# Side-chain replacements in a nanobody against the phosphocarrier protein HPr

The target is the phosphocarrier protein HPr from Bacillota.

Target sequence: MLKRSLQITHKLEPQPASRFVKAANQFQSRISLEMDGHRVDGKSMMSVMELANHQANTLTLLVEGEDEATAIEVLGSILEKEIT

Starting nanobody, numbered sequentially along the chain: EVQLVESGGGLVQAGGSLRLFCAASGFTSNNGRTAWLRQAPGKRREWVADIITPEYKDYADSVKDRFTISRDNAKNTVSLQMNSLKPEDTAIYFCARRELTRIGGNPSTAEGYDYWGQGTQVTVSS

Predicted starting complex, target first:
Amino acid sequence: MLKRSLQITHKLEPQPASRFVKAANQFQSRISLEMDGHRVDGKSMMSVMELANHQANTLTLLVEGEDEATAIEVLGSILEKEIT
Amino acid sequence: EVQLVESGGGLVQAGGSLRLFCAASGFTSNNGRTAWLRQAPGKRREWVADIITPEYKDYADSVKDRFTISRDNAKNTVSLQMNSLKPEDTAIYFCARRELTRIGGNPSTAEGYDYWGQGTQVTVSS
């Protein structure tokens, strides 16, 4: 399991969230996002948008699976461009 | 002994095309983030494009829609197709690789990369 924490300066909007979810679904790994103690399935658009309504300073990306190293690099890069 | 070797550079007229190749050898894995950076005379090294997977590629705004980065895992090469070349594209082009397990360093900068080739010259005449 790999974790990456990112500082939030921009709210995750629907189009960036959709890009994240589409990318996440290309990986075998289990993808989770966590904010303020709330953890959701990163492969579910509805779950990701529900999380984006929380106010917090930090978003944590959690990735576990055979392709976890590639997945966290790709997904972390998408998030870094959109919320920091 | 790990090695990155660039090839395909040369002299071309404005509006022309070149294809650069980066051959990797000695790495224990074919996985990694590979980038092209360039350095024009008297300027700092500039990130141009990178690739993590065939589905995740990114480009500097100045080359978007003109350059295409690709990976051939069977040949362990990354290429940069450069179309509609302009004189301002004149530079030494470097291939760089970042291991996926690396923490830290911005992959849109030179500091984000662990391994470097020697560079290949691209000169675009007007």

All structures and outcomes here are computed predictions, and none has been tested in the laboratory.

## Y56V+D58Q+L100H

This triple replacement is predicted to diminish binding. In the starting nanobody, which is the first parent, CDR2 residue Y56 rests on target V74 and D58 forms a salt bridge with target K81. In CDR3, L100 lies against target A69, T70 and E73. The variant cannot be placed reliably on HPr, and no single replacement can be blamed.

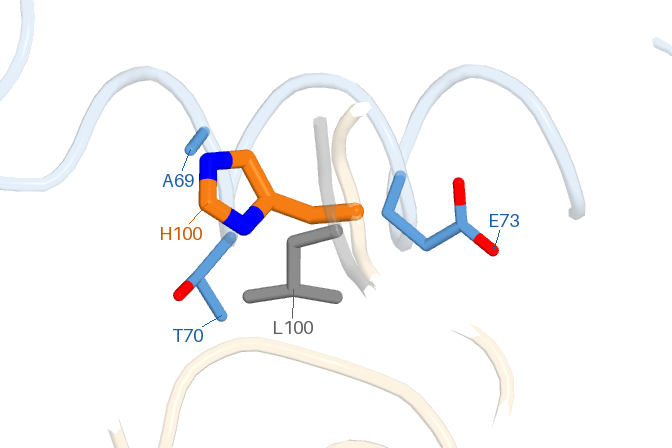
L100H near target A69, T70 and E73, overlaid on the parent's pose, with the old side chain gray, the new one orange and target residues blue. In every panel, a dashed line is a polar contact in that particular model; the text goes by what most predictions agree on, which may be fewer bonds.

## N106S

N106S, in CDR3, is predicted to boost binding. The asparagine has no consistent contact with HPr, and the smaller serine only grazes target E80, so the contacts do little to explain the gain. This variant becomes the parent.

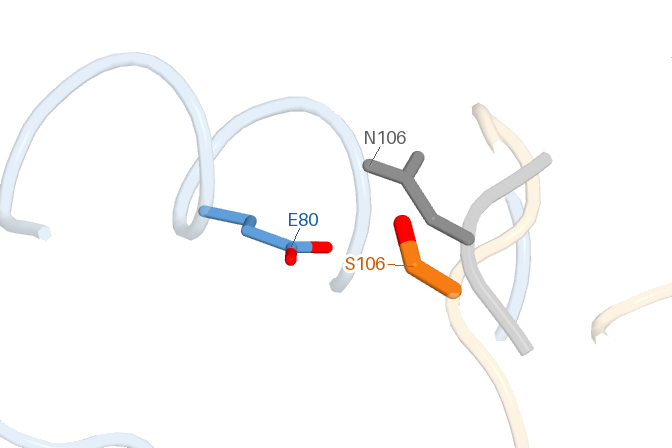
N106S beside target E80.

## Y56I

Y56I is predicted to diminish binding sharply. In this parent the tyrosine covers target A23 and V74, whereas the isoleucine variant has no dependable binding position. Isoleucine is hydrophobic too, but it probably lacks the reach and broad face that let a ring span both residues.

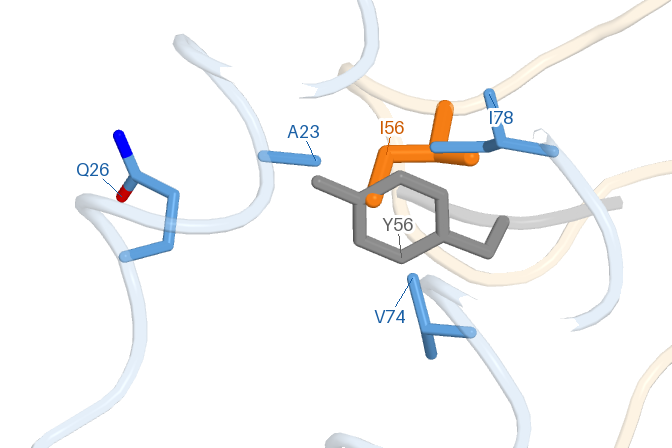
Y56I with target A23, Q26, V74 and I78.

## R98T

A large drop in predicted binding follows R98T. The CDR3 arginine forms a salt bridge with target E73, and with threonine in its place the complex becomes uncertain. A short, neutral side chain presumably cannot replace that long-reaching positive charge.

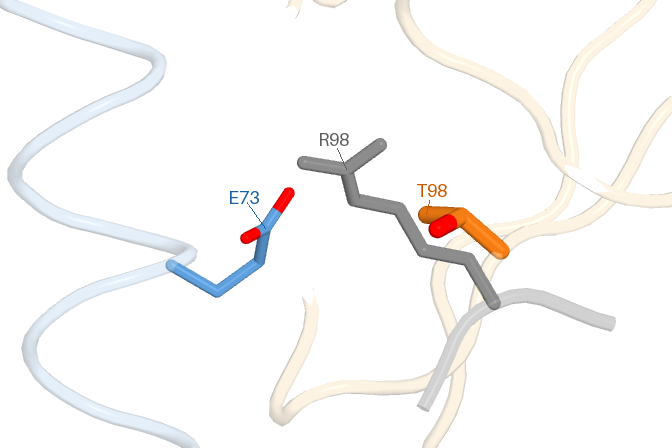
R98T and target E73.

## D58L+R98E+L100P

Together, these replacements are predicted to diminish binding greatly. They remove the side chains that pair with target K81 and E73 and the leucine that covers target A69, T70 and E73, leaving no reliable pose. Glutamate may repel E73 and proline may distort CDR3, but their effects cannot be separated.

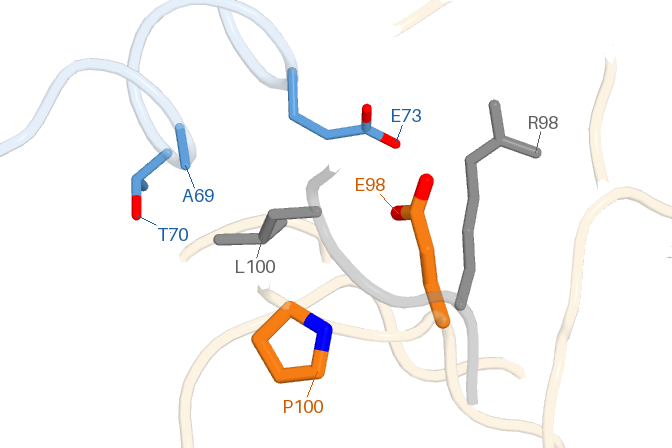
L100P and R98E overlaid on the parent's pose, with target A69, T70 and E73.

## R33G

R33G, in CDR1, is predicted to diminish binding severely. The arginine makes both a salt bridge with target E73 and a hydrogen bond to target S77. Glycine has no side chain to supply either, which probably explains why the variant finds no convincing position on HPr.

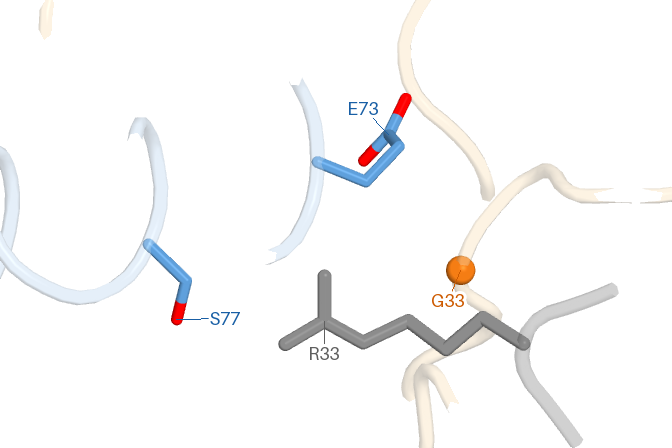
R33G with target E73 and S77.

## L100R

Predicted binding falls steeply with L100R. The leucine sits against target A69, T70 and E73, while the arginine variant's placement is uncertain. A nearby glutamate does not guarantee that a positive charge will help, and this spot seems to suit compact, nonpolar packing.

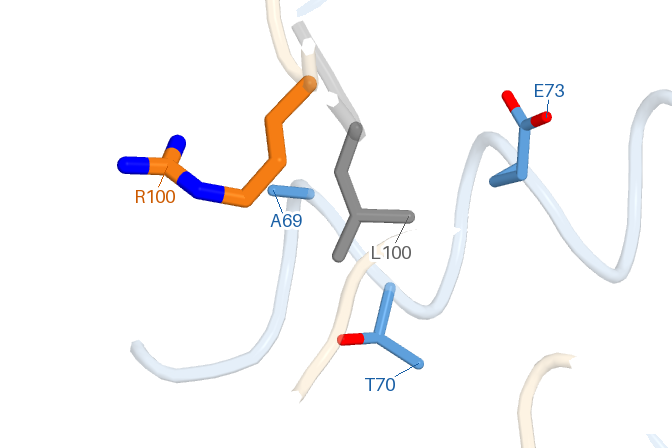
L100R overlaid on the parent's pose, beside target A69, T70 and E73.

## T101G

The CDR3 replacement T101G is predicted to boost binding. Threonine only brushes target A69, whereas glycine makes a backbone hydrogen bond to target E73. Binder S106 also gains a hydrogen bond to target E80. Removing the branched side chain may let the loop settle closer to HPr. T101G joins N106S in the parent.

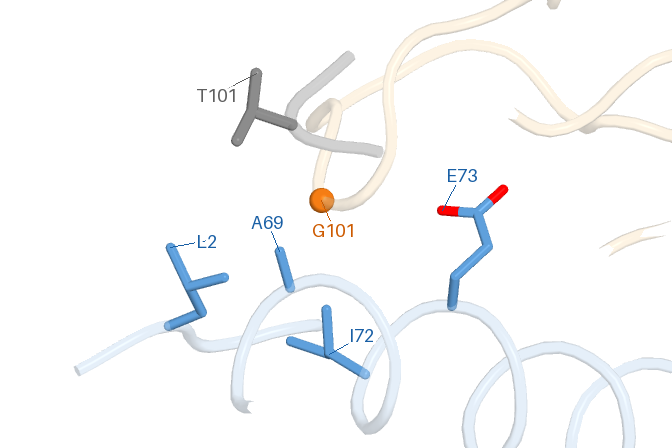
T101G among target L2, A69, I72 and E73.

## R33S

R33S is predicted to diminish binding substantially. Arginine lies along target E73, pairs with its charge and hydrogen bonds to target S77, while serine hardly reaches E73. Binder D50 gains a salt bridge with target K81, but the S106 hydrogen bond disappears and binder R98 approaches the similarly charged target R4. The new pairing apparently cannot cover these costs.

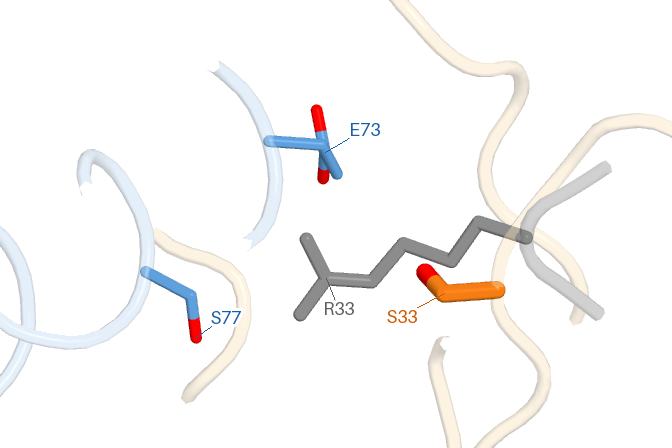
R33S with target E73 and S77.

## D58Q

D58Q leaves predicted binding about the same. The salt bridge with target K81 gives way to a glancing contact with target S77. That bridge seems to add little here, perhaps because water competes well for both charges. The parent keeps D58.

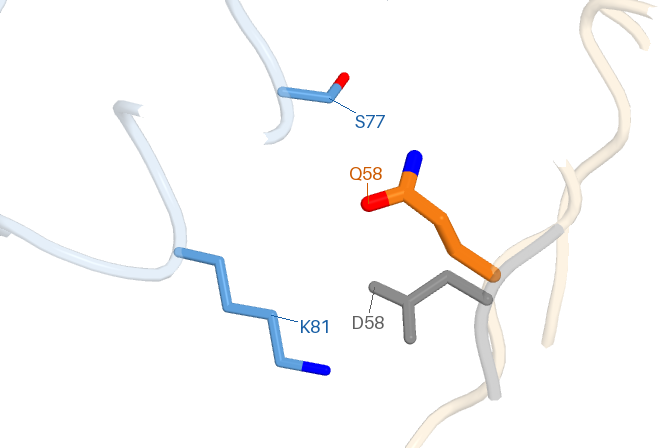
D58Q near target S77 and K81.

## T53H

In CDR2, T53H is predicted to diminish binding strongly. Threonine makes only marginal contact with target T70, yet histidine leaves the nanobody without a reliable pose. Lost contacts do not explain this, although the larger ring may simply not fit.

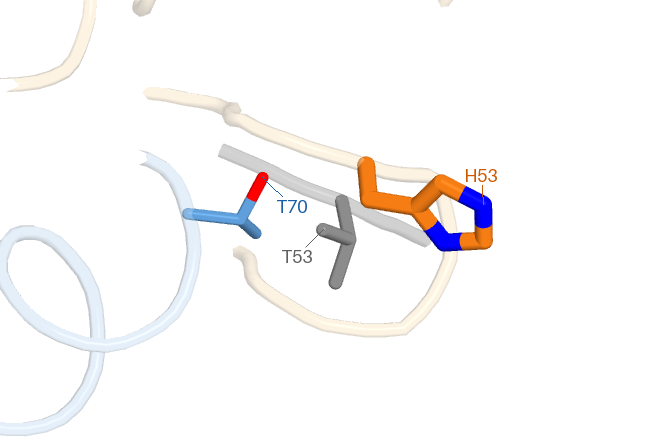
T53H beside target T70.

## I52R

With I52R, binding is predicted to diminish greatly. The CDR2 isoleucine nestles against target E73 and V74, and the arginine variant yields no trustworthy complex. A long, charged side chain is probably a poor match for close packing against valine.

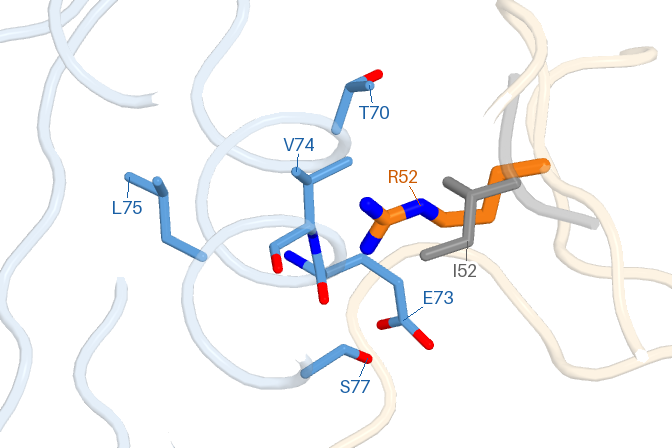
I52R overlaid on the parent's pose, with target T70, E73, V74, L75 and S77.

## S108F

S108F is predicted to boost binding. The CDR3 serine has no lasting contact with HPr, but phenylalanine lies across target S77, E80 and K81, and binder R98 now also presses against target E73. Glutamate and lysine have nonpolar stretches below their charged tips, which likely give the ring a useful surface. The parent now carries T101G+N106S+S108F.

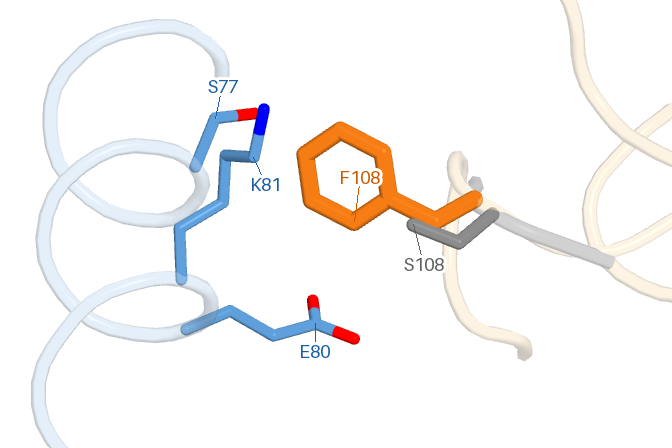
S108F with target S77, E80 and K81.

## E99Y

Predicted binding is essentially unchanged by E99Y. Both glutamate and tyrosine at this CDR3 position merely skim target E73, and binder R98 loses its packing against that residue. An aromatic ring seems to offer little without a surface to rest on. The replacement is not kept.

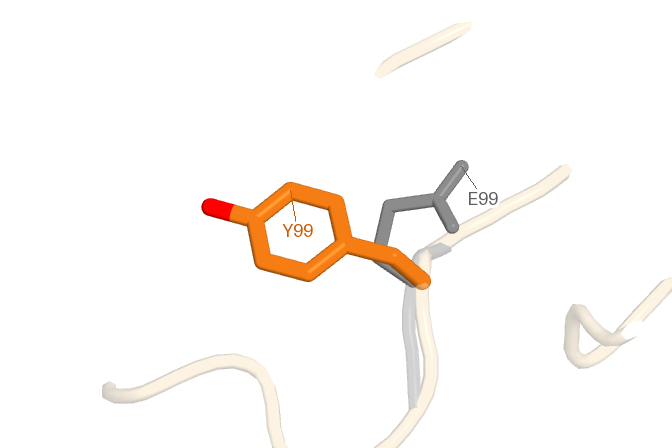
E99Y, with no target residue close enough to be drawn.

## R33S in the parent carrying F108

In this background, R33S is predicted to diminish binding. Serine again trades the arginine's interactions with target E73 and S77 for a faint touch on E73, while binder Y59 gains a backbone hydrogen bond to target K81. The penalty is smaller than before, possibly because F108 helps hold the complex together.

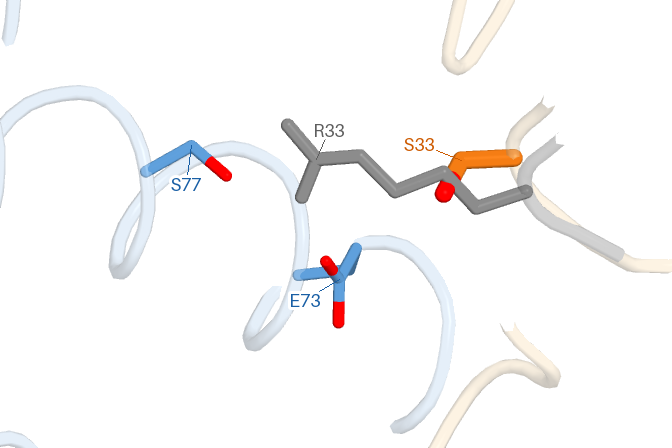
R33S in the F108 background, with target E73 and S77.

## I52N+Y56V+D58Q

This set of CDR2 replacements is predicted to diminish binding severely. In the parent, I52 and Y56 together cover target A23, E73 and V74, and D58 touches and pairs with target K81. The variant has no well-defined pose. Since D58Q alone is neutral in an earlier parent, the other two replacements are the likelier causes.

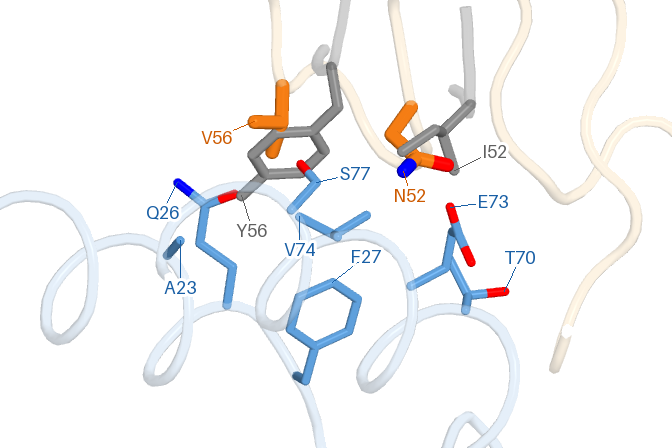
I52N and Y56V with target A23, Q26, F27, T70, E73, V74 and S77.

## I52N

On its own, I52N is predicted to diminish binding sharply. Asparagine still meets target V74 but no longer packs against E73. New hydrogen bonds, from binder R33 to the target E73 backbone and from the binder Y59 backbone to target K81, do not compensate. As asparagine is close to isoleucine in size, this result and I52R suggest a need for nonpolar character.

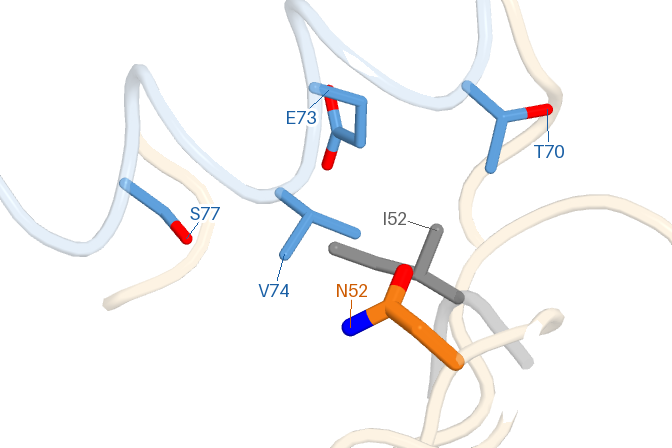
I52N near target T70, E73, V74 and S77.

## R33K+E99R+G101A

This combination is predicted to boost binding, and the nanobody shifts on HPr. Whereas R33 pairs with target E73, K33 forms a salt bridge with target E80. It also makes a backbone hydrogen bond to E73 and both touches and hydrogen bonds to target S77, although it sits near the positive target K81. Binder position 99 exchanges a slight contact with target E73 for one with target R4, and A101 loses glycine's hydrogen bond without finding another steady contact.

Elsewhere, binder R98 moves from target E73 to pack and pair with E80, and binder D50 gains a salt bridge with target K81. Binder Y56 leaves target A23, and D58 loses its packing on K81 but keeps the salt bridge. The gain may come from this rearranged charge network, though no one replacement can be credited. All three pass into the parent.

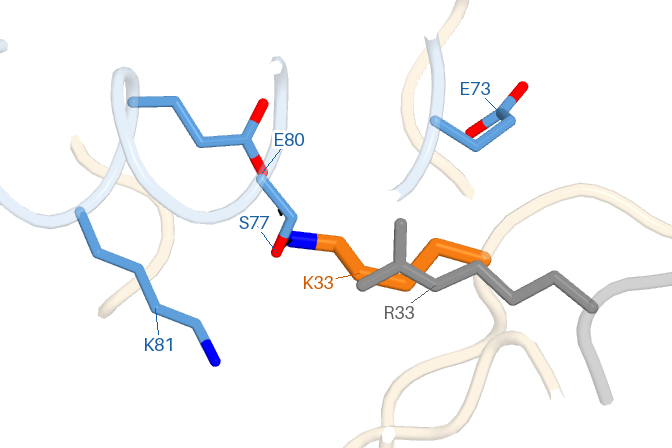
R33K with target E73, S77, E80 and K81.

## Y56V+D58Q+P107Y

These three replacements are predicted to diminish binding greatly, and the nanobody adopts a different pose. Like the tyrosine, V56 contacts target V74, but Q58 gives up the salt bridge and only grazes target S77, I78 and K81. In CDR3, P107 rests on target E80 and K81. Y107 instead spreads over target R4, E73, G76, S77 and E80, with a hydrogen bond to the target I72 backbone and another from its own backbone to E80. Extensive contact at one position evidently need not improve the whole interface, and the individual effects remain unresolved. The parent is retained.

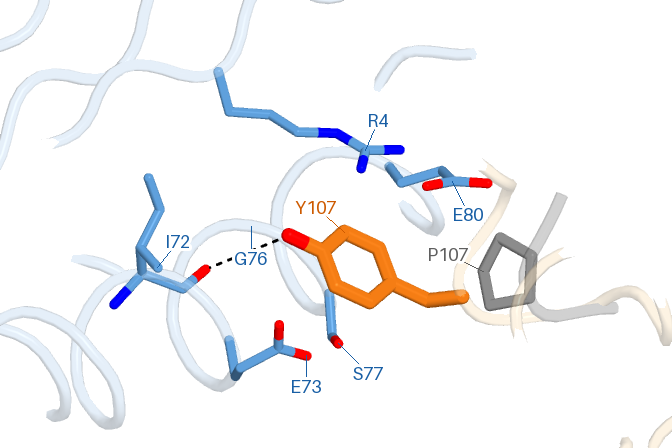
P107Y with the parent overlaid on the new pose, showing target R4, I72, E73, G76, S77 and E80.

## The final design: R33K+E99R+T101A+N106S+S108F

The best design overall comes from the R33K+E99R+G101A variant. It has a confidently modelled interface and is predicted to bind far better than the starting nanobody.

Final sequence: EVQLVESGGGLVQAGGSLRLFCAASGFTSNNGKTAWLRQAPGKRREWVADIITPEYKDYADSVKDRFTISRDNAKNTVSLQMNSLKPEDTAIYFCARRRLARIGGSPFTAEGYDYWGQGTQVTVSS

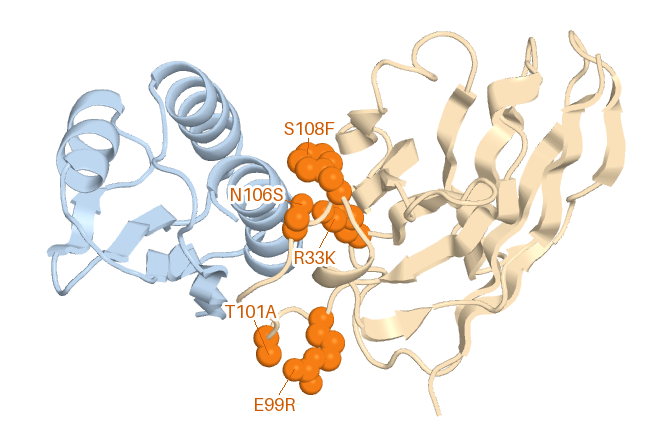
The final complex, with HPr in pale blue, the nanobody in pale orange and the side chains that differ from the start as orange spheres.

## What HPr wants from a binder

The predictions favor nonpolar packing around target E73 and V74, supplied by isoleucine at binder position 52 and an aromatic ring at 56. They also favor long, positive side chains at binder positions 33 and 98, which pair with target E73 or, in the final pose, E80. Binder D50 and D58 complement target K81, although the D58 charge appears dispensable in the one parent where it is replaced alone.

In CDR3, phenylalanine is favored at 108, where it joins P107 against target K81, and small residues appear to suit 101 and 106. L100 ends up against target R4 and I72. Binder I103 lies along target strand residues S5, L6 and Q7, with a backbone-to-backbone hydrogen bond to Q7, though no variant tests its contribution.

The predictions argue against short, neutral side chains at 33 or 98, polar or charged ones at 52, isoleucine in place of the ring at 56, histidine at 53 and arginine at 100. They favor added bulk where it finds a target surface while preserving the existing packing and charge pairs.